User: The target is a restriction endonuclease type IV Mrr domain-containing protein from Synchytrium, possibly just one domain of it.

Target sequence: MIRAASILRRQALNAIVEAPSRPLTNLEKGLELELATIQVFSQLGFHLRHVGGANDKGVDLRGTWNIQPPPSQPPHVNVIIQCKNEASSIGPKSIREFEGTLSKETGLTLGLFVSSRGLTKKSMQAIHASTLPIGFATLILNNSSSQTLLKELQFNHAAQRKVMPSNIVLAPRYIQASDGSWTRQVVIVAV

Starting minibinder: NDEFDDLDLSFEEYLEIMREALSQMRNKYAEEIEGMSDDEQRELFREIVRELMRAEAEAQKKQ

Here is the predicted structure of the unmutated complex.
Amino acid sequence: MIRAASILRRQALNAIVEAPSRPLTNLEKGLELELATIQVFSQLGFHLRHVGGANDKGVDLRGTWNIQPPPSQPPHVNVIIQCKNEASSIGPKSIREFEGTLSKETGLTLGLFVSSRGLTKKSMQAIHASTLPIGFATLILNNSSSQTLLKELQFNHAAQRKVMPSNIVLAPRYIQASDGSWTRQVVIVAV
Amino acid sequence: NDEFDDLDLSFEEYLEIMREALSQMRNKYAEEIEGMSDDEQRELFREIVRELMRAEAEAQKKQ
């Protein structure tokens, strides 16, 4: 009796997992990307927190980037991040809006624009033309697992000059997953 | 975040709170969310996070 009830609960749980749940709202999709960003970027030395008050419009995450090549002079860089989890590539209007938000920050602040679908050519041109330190990243969210892939992370010239320590590079690392496929992640390498 | 500066959370614990808050939105509040704007949904997320952090702060006092 007890074993039969346990089996029935597992079978009911499996049926729930296999049945499609309601579609995620746009806000829920955004929150998924925000949480994935916090987790992935912690492996690159970022310490990020979710922000969400009315005073933080245009900014989804705030924190610091604590690059740890000893003996580091300034220990950290302030960071603001905007995340977009949309079905299509991000156009340059969103980049100009983020640039405006970043321009209001005090001190040395890196802006990161994180997307799930990547940027258009015009968006990348807008980032590279900016005099503000801006980077962009593409994170691939997995539908059937919780693993997130950092596909791309790039910095414009201002970010490379003002934020990146001269002894650090970003490099790919390839890890074979348990199913035999390869995953790529970005790591920080001291040179 | 200023409200919980005294709360002793590791980064991993912070992430678990954030994940649990998102899970509650999807499961506990699924019907309510259908009538909310994006701003209202973000405020709900923030309130769930605050409740989870308050519960953790009380649990740490019982240690």

All structures and binding effects here are computed, not measured.

The first mutant combines Y14T and L22F. Binder Y14 lies against target R49 and hydrogen-bonds to the H50 backbone, while L22 touches target L31, E32 and L35. What happens?

Model: The pair is predicted to weaken binding greatly, with no reliable pose, so the start remains the current lead. Threonine is probably too short to replace tyrosine, though either substitution could be responsible.

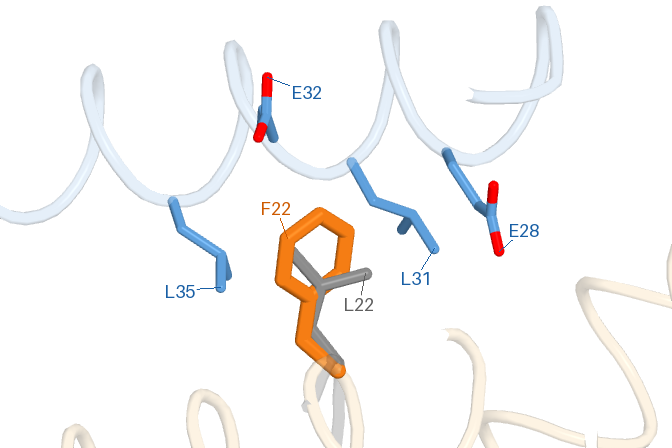
L22F, overlaid on the earlier pose near target E28, L31, E32 and L35, with the old side chain gray, the new orange and the target blue. Each close-up shows one of several predicted models, with close polar atoms joined by dashes; only those that persist from model to model count as bonds in the text.

User: What about M25S? This first-helix methionine rests on target L31.

Model: It is predicted to weaken binding. Serine makes no lasting contact, the pose shifts, and binder R26 loses its salt bridge to target E32. A small polar residue probably covers the leucine poorly.

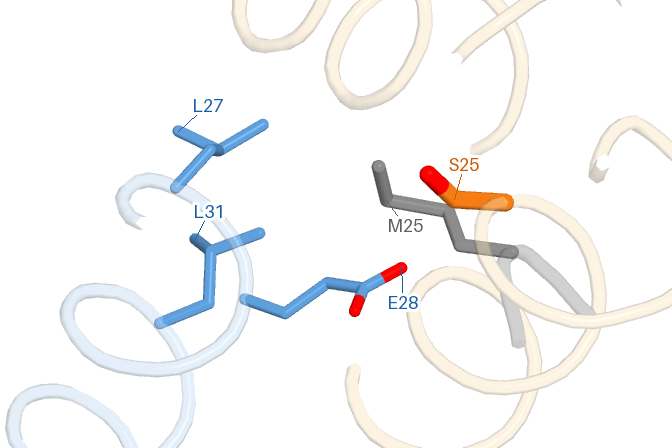
M25S beside target L27, E28 and L31.

User: And N1E, at the binder's tip, which has no steady hold on the target?

Model: Predicted binding is essentially unchanged, and the current lead stays. Glutamate finds no partner either, although binder R42 loses a hydrogen bond to target H50.

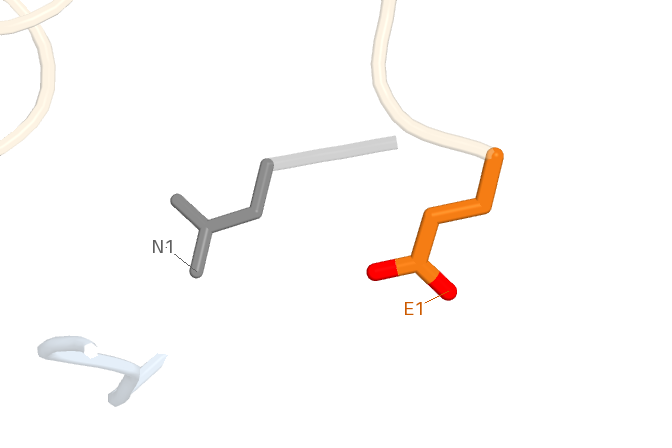
N1E, with the old binder overlaid on the new pose and no target residue near enough to draw.

User: Take R26L with R42S. R26 touches target L24 and pairs with E32. R42 touches target L27 and G52, hydrogen-bonds to H50, and forms salt bridges with E34 and D60.

Model: Together they are predicted to weaken binding sharply, and no trustworthy pose emerges. Removing both positive charges likely leaves the target's acidic residues without partners, but the two effects cannot be separated.

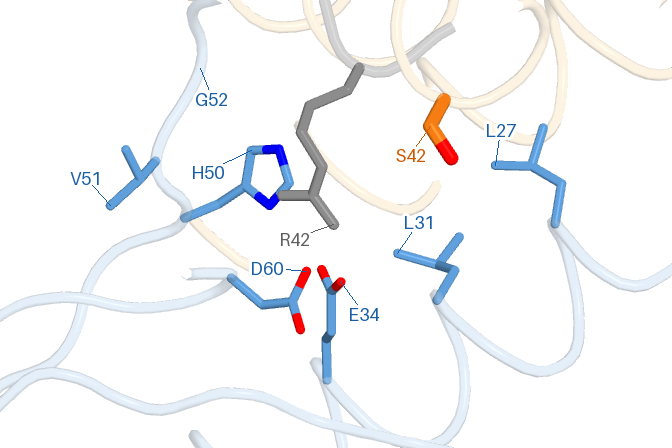
R42S among target L27, E34, H50, G52 and D60.

User: How about F45D with R46K, on the second helix? F45 sits against target L31 and H50, and R46 against G52.

Model: This mutant is predicted to weaken binding severely, and its placement is uncertain. Burying aspartate against leucine would be costly, so I suspect F45D more than the conservative R46K.

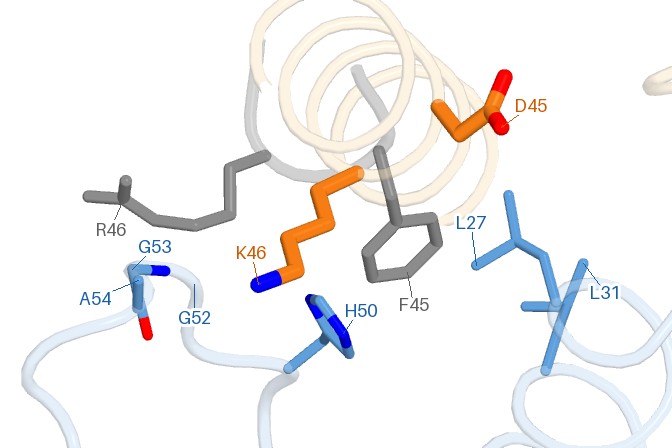
F45D and R46K near target L31, H50 and G52.

User: What does L22Y do alone, replacing the leucine that touches target L31, E32 and L35?

Model: It is predicted to strengthen binding and becomes the current lead. Tyrosine contacts target E28, L31 and L35 and hydrogen-bonds to the E28 backbone. Binder R26 switches its salt bridge from E32 to E28 and bonds to the target's R22 backbone. A ring with a polar tip may suit this partly greasy, partly acidic patch.

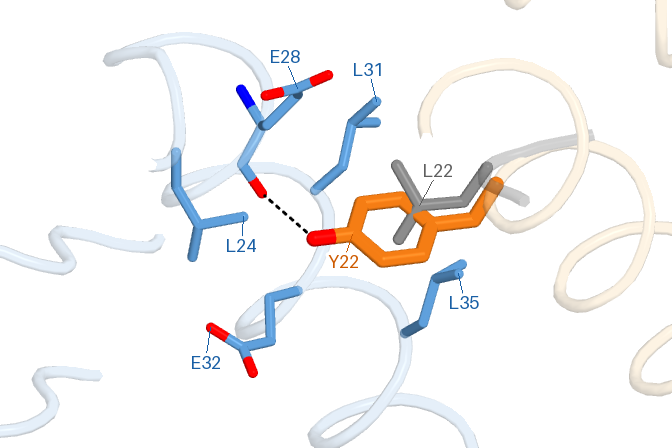
L22Y against target E28, L31, E32 and L35.

User: Consider I33L with Q41I. I33 only grazes target R22, T25 and E28, while Q41 touches target T25 and L27 and hydrogen-bonds to T25.

Model: The prediction is much weaker binding, without a dependable pose. Isoleucine cannot make glutamine's side-chain hydrogen bond, a plausible cause, though I33L may contribute.

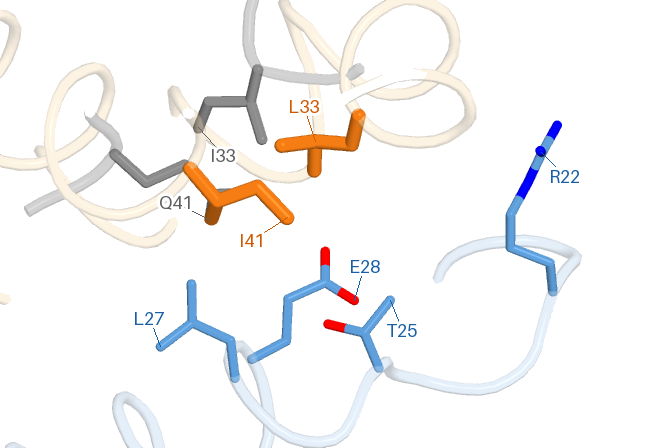
Q41I and I33L near target R22, T25, L27 and E28.

User: And M18L with A55E? M18 lies against target L35 and H50, and A55 has no stable contact.

Model: These are predicted to strengthen binding, and both join L22Y in the current lead. L18 keeps the same partners, E55 brushes target R10, and the pose shifts, costing Y22 its backbone hydrogen bond. Leucine may fit more snugly, but the contacts do not clearly explain the gain.

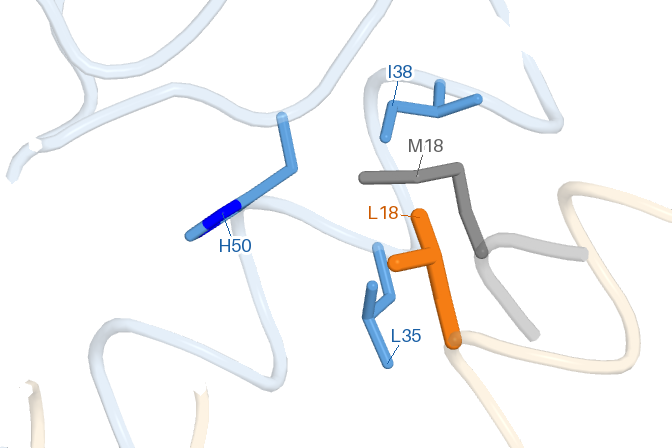
M18L beside target L35, I38 and H50.

User: What about E20H with I33S? E20 hydrogen-bonds to target N14 in the current lead, and I33 skims target R22, T25 and E28.

Model: The combination is predicted to weaken binding. H20 rests on target L13 instead, S33 just reaches R22, and binder M25 moves from target L31 to L27. The lost hydrogen bond or the smaller residue at 33 might be responsible.

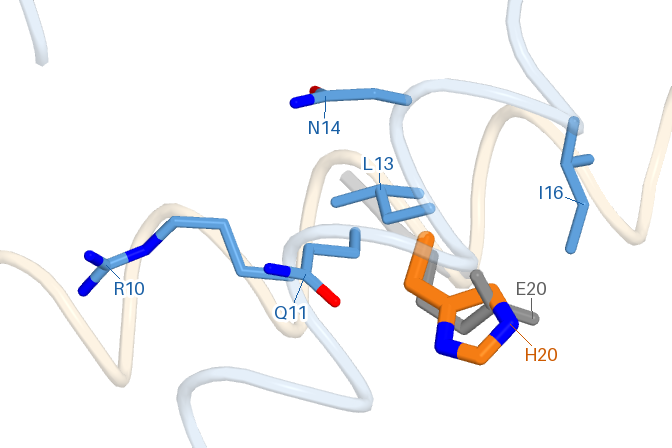
E20H near target L13 and N14.

User: How does R26Q fare? The arginine touches target L24, pairs with E28, and bonds to the backbone of R22 despite their like charges.

Model: This one substitution is predicted to weaken binding greatly. Glutamine only grazes those residues, and binder M25 loses a backbone hydrogen bond to target R22. Arginine's reach and multiple hydrogen-bond donors probably secure this loop and the adjoining helix.

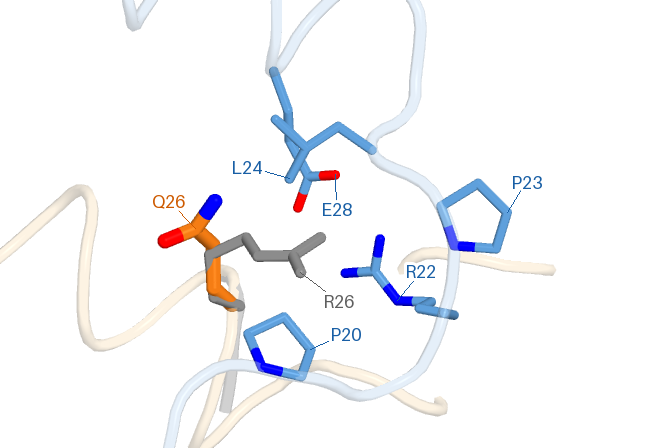
R26Q facing target R22, L24 and E28.

User: Try E16R with F45Y. E16 touches target L8, and F45 touches target L31 and H50.

Model: Predicted binding holds about level, so neither is kept. In a shifted pose, R16 loses contact and binder M25 leaves target L31, while Y45 keeps both partners and adds a hydrogen bond to H50. Either aromatic ring seems acceptable.

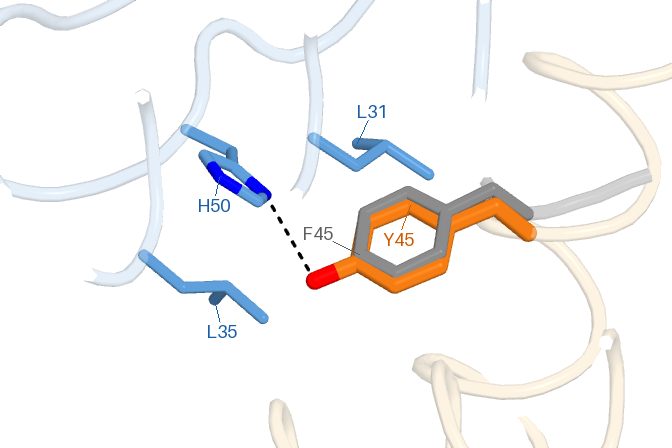
F45Y beside target L31, L35 and H50.

User: And L18I with F45L? Both binder residues touch target H50, with L18 also on L35 and F45 on L31.

Model: They are predicted to weaken binding drastically, leaving the pose unresolved. Both stay hydrophobic, so shape probably matters: isoleucine branches near the backbone, and leucine lacks a flat ring. Either could spoil the fit.

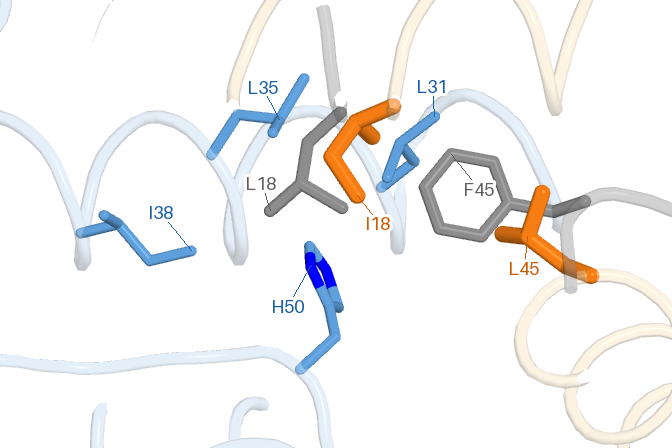
L18I and F45L around target L31, L35, I38 and H50.

User: What of D5Y with Q24I? Neither binder residue holds a steady target contact.

Model: This mutant is predicted to strengthen binding, and both substitutions enter the current lead. Neither new residue makes a lasting contact, so the cause is unclear and may be indirect. As the pose shifts, binder Y22 hydrogen-bonds to target E32, R26 settles against E28, and R46 bonds to the H50 backbone.

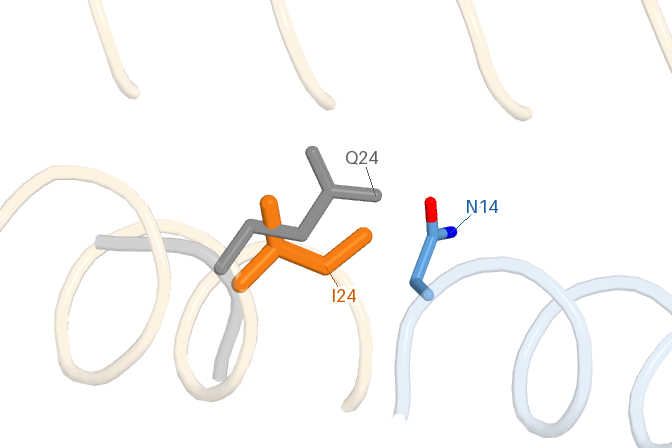
Q24I near target N14.

User: How about E3D with R46H? E3 has no regular partner, while R46 touches target H50 and V51 and hydrogen-bonds to H50's side chain and backbone.

Model: Little change in binding is predicted, and the current lead stands. D3 stays free. H46 bonds to target H50 and the V51 backbone and also touches G52, apparently substituting adequately for arginine.

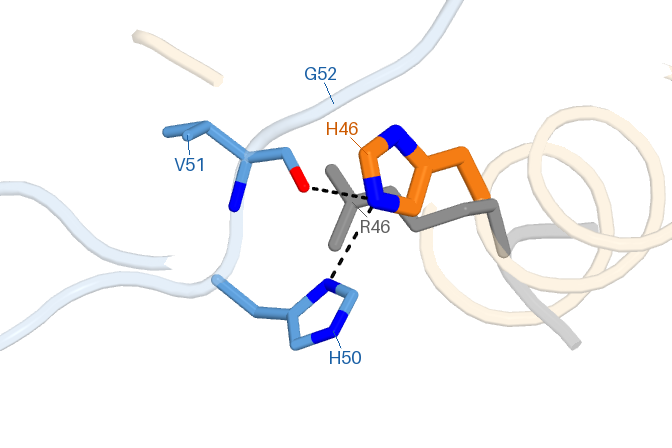
R46H against target H50, V51 and G52.

User: And E20Q? In the current lead, E20 no longer has a steady contact.

Model: It leaves predicted binding about the same and is not kept. Glutamine also stays unengaged, so this charge seems dispensable.

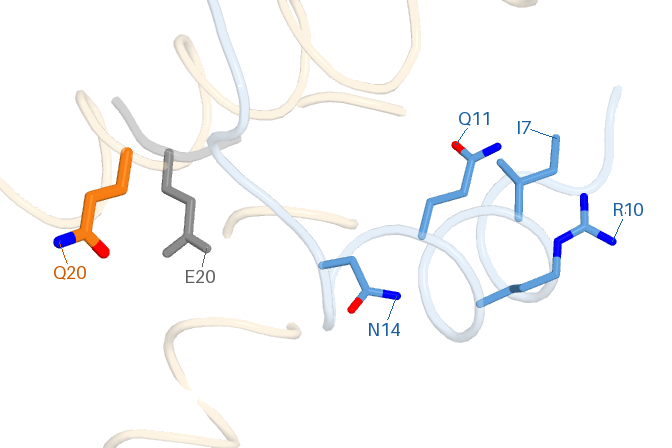
E20Q near target I7, R10, Q11 and N14.

User: What about E13T with Y22L? E13 has no lasting contact, while Y22 touches target E28, L31 and E32 and hydrogen-bonds to E32.

Model: The predicted effect on binding is roughly neutral. T13 makes no stable contact, L22 touches target L31 and E32, and the shifted pose loses binder R26's salt bridge to E28. Tyrosine's advantage may depend on context, and that salt bridge alone probably does not explain arginine's value.

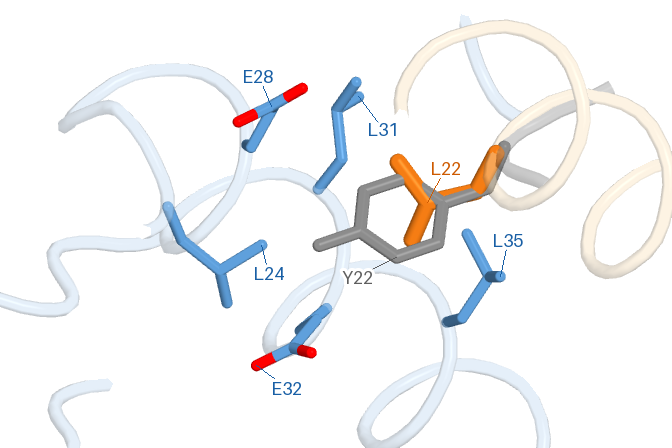
Y22L beside target E28, L31, E32 and L35.

User: Which design comes out best?

Model: The current lead, carrying D5Y, M18L, L22Y, Q24I and A55E, is predicted to bind far more strongly than the start, with a confidently modelled interface.

Final sequence: NDEFYDLDLSFEEYLEILREAYSIMRNKYAEEIEGMSDDEQRELFREIVRELMREEAEAQKKQ

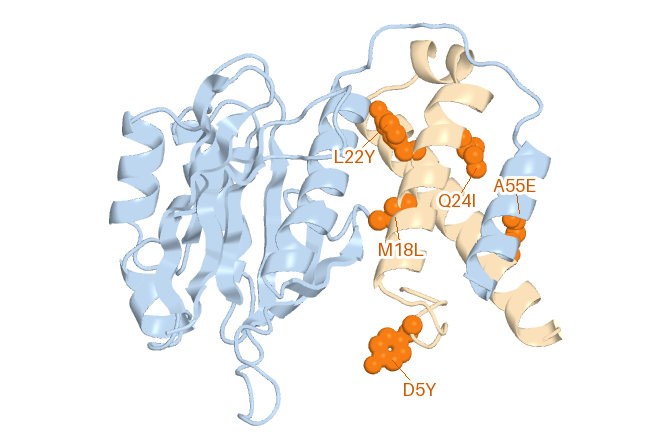
The final complex, with the target pale blue, the binder pale orange and side chains that differ from the start as orange spheres.

User: What does this target want from a binder?

Model: The predictions favor hydrophobic cover for target L31, L35 and H50: leucine at binder position 18, tyrosine or leucine at 22, methionine at 25, and an aromatic ring at 45. Binder F11 extends this onto target I38, and Y14 onto R49.

Around that core, they favor polar side chains with reach. The clearest case is binder R26, at target R22, L24 and E28. Binder R42 pairs with target E34 and D60, Q41 bonds to T25, and arginine or histidine at 46 bonds to H50.

They argue against serine at 25 and glutamine at 26. Shortening 14 or 42, making 41 hydrophobic and removing the ring at 45 also look risky, though that evidence comes only from paired substitutions.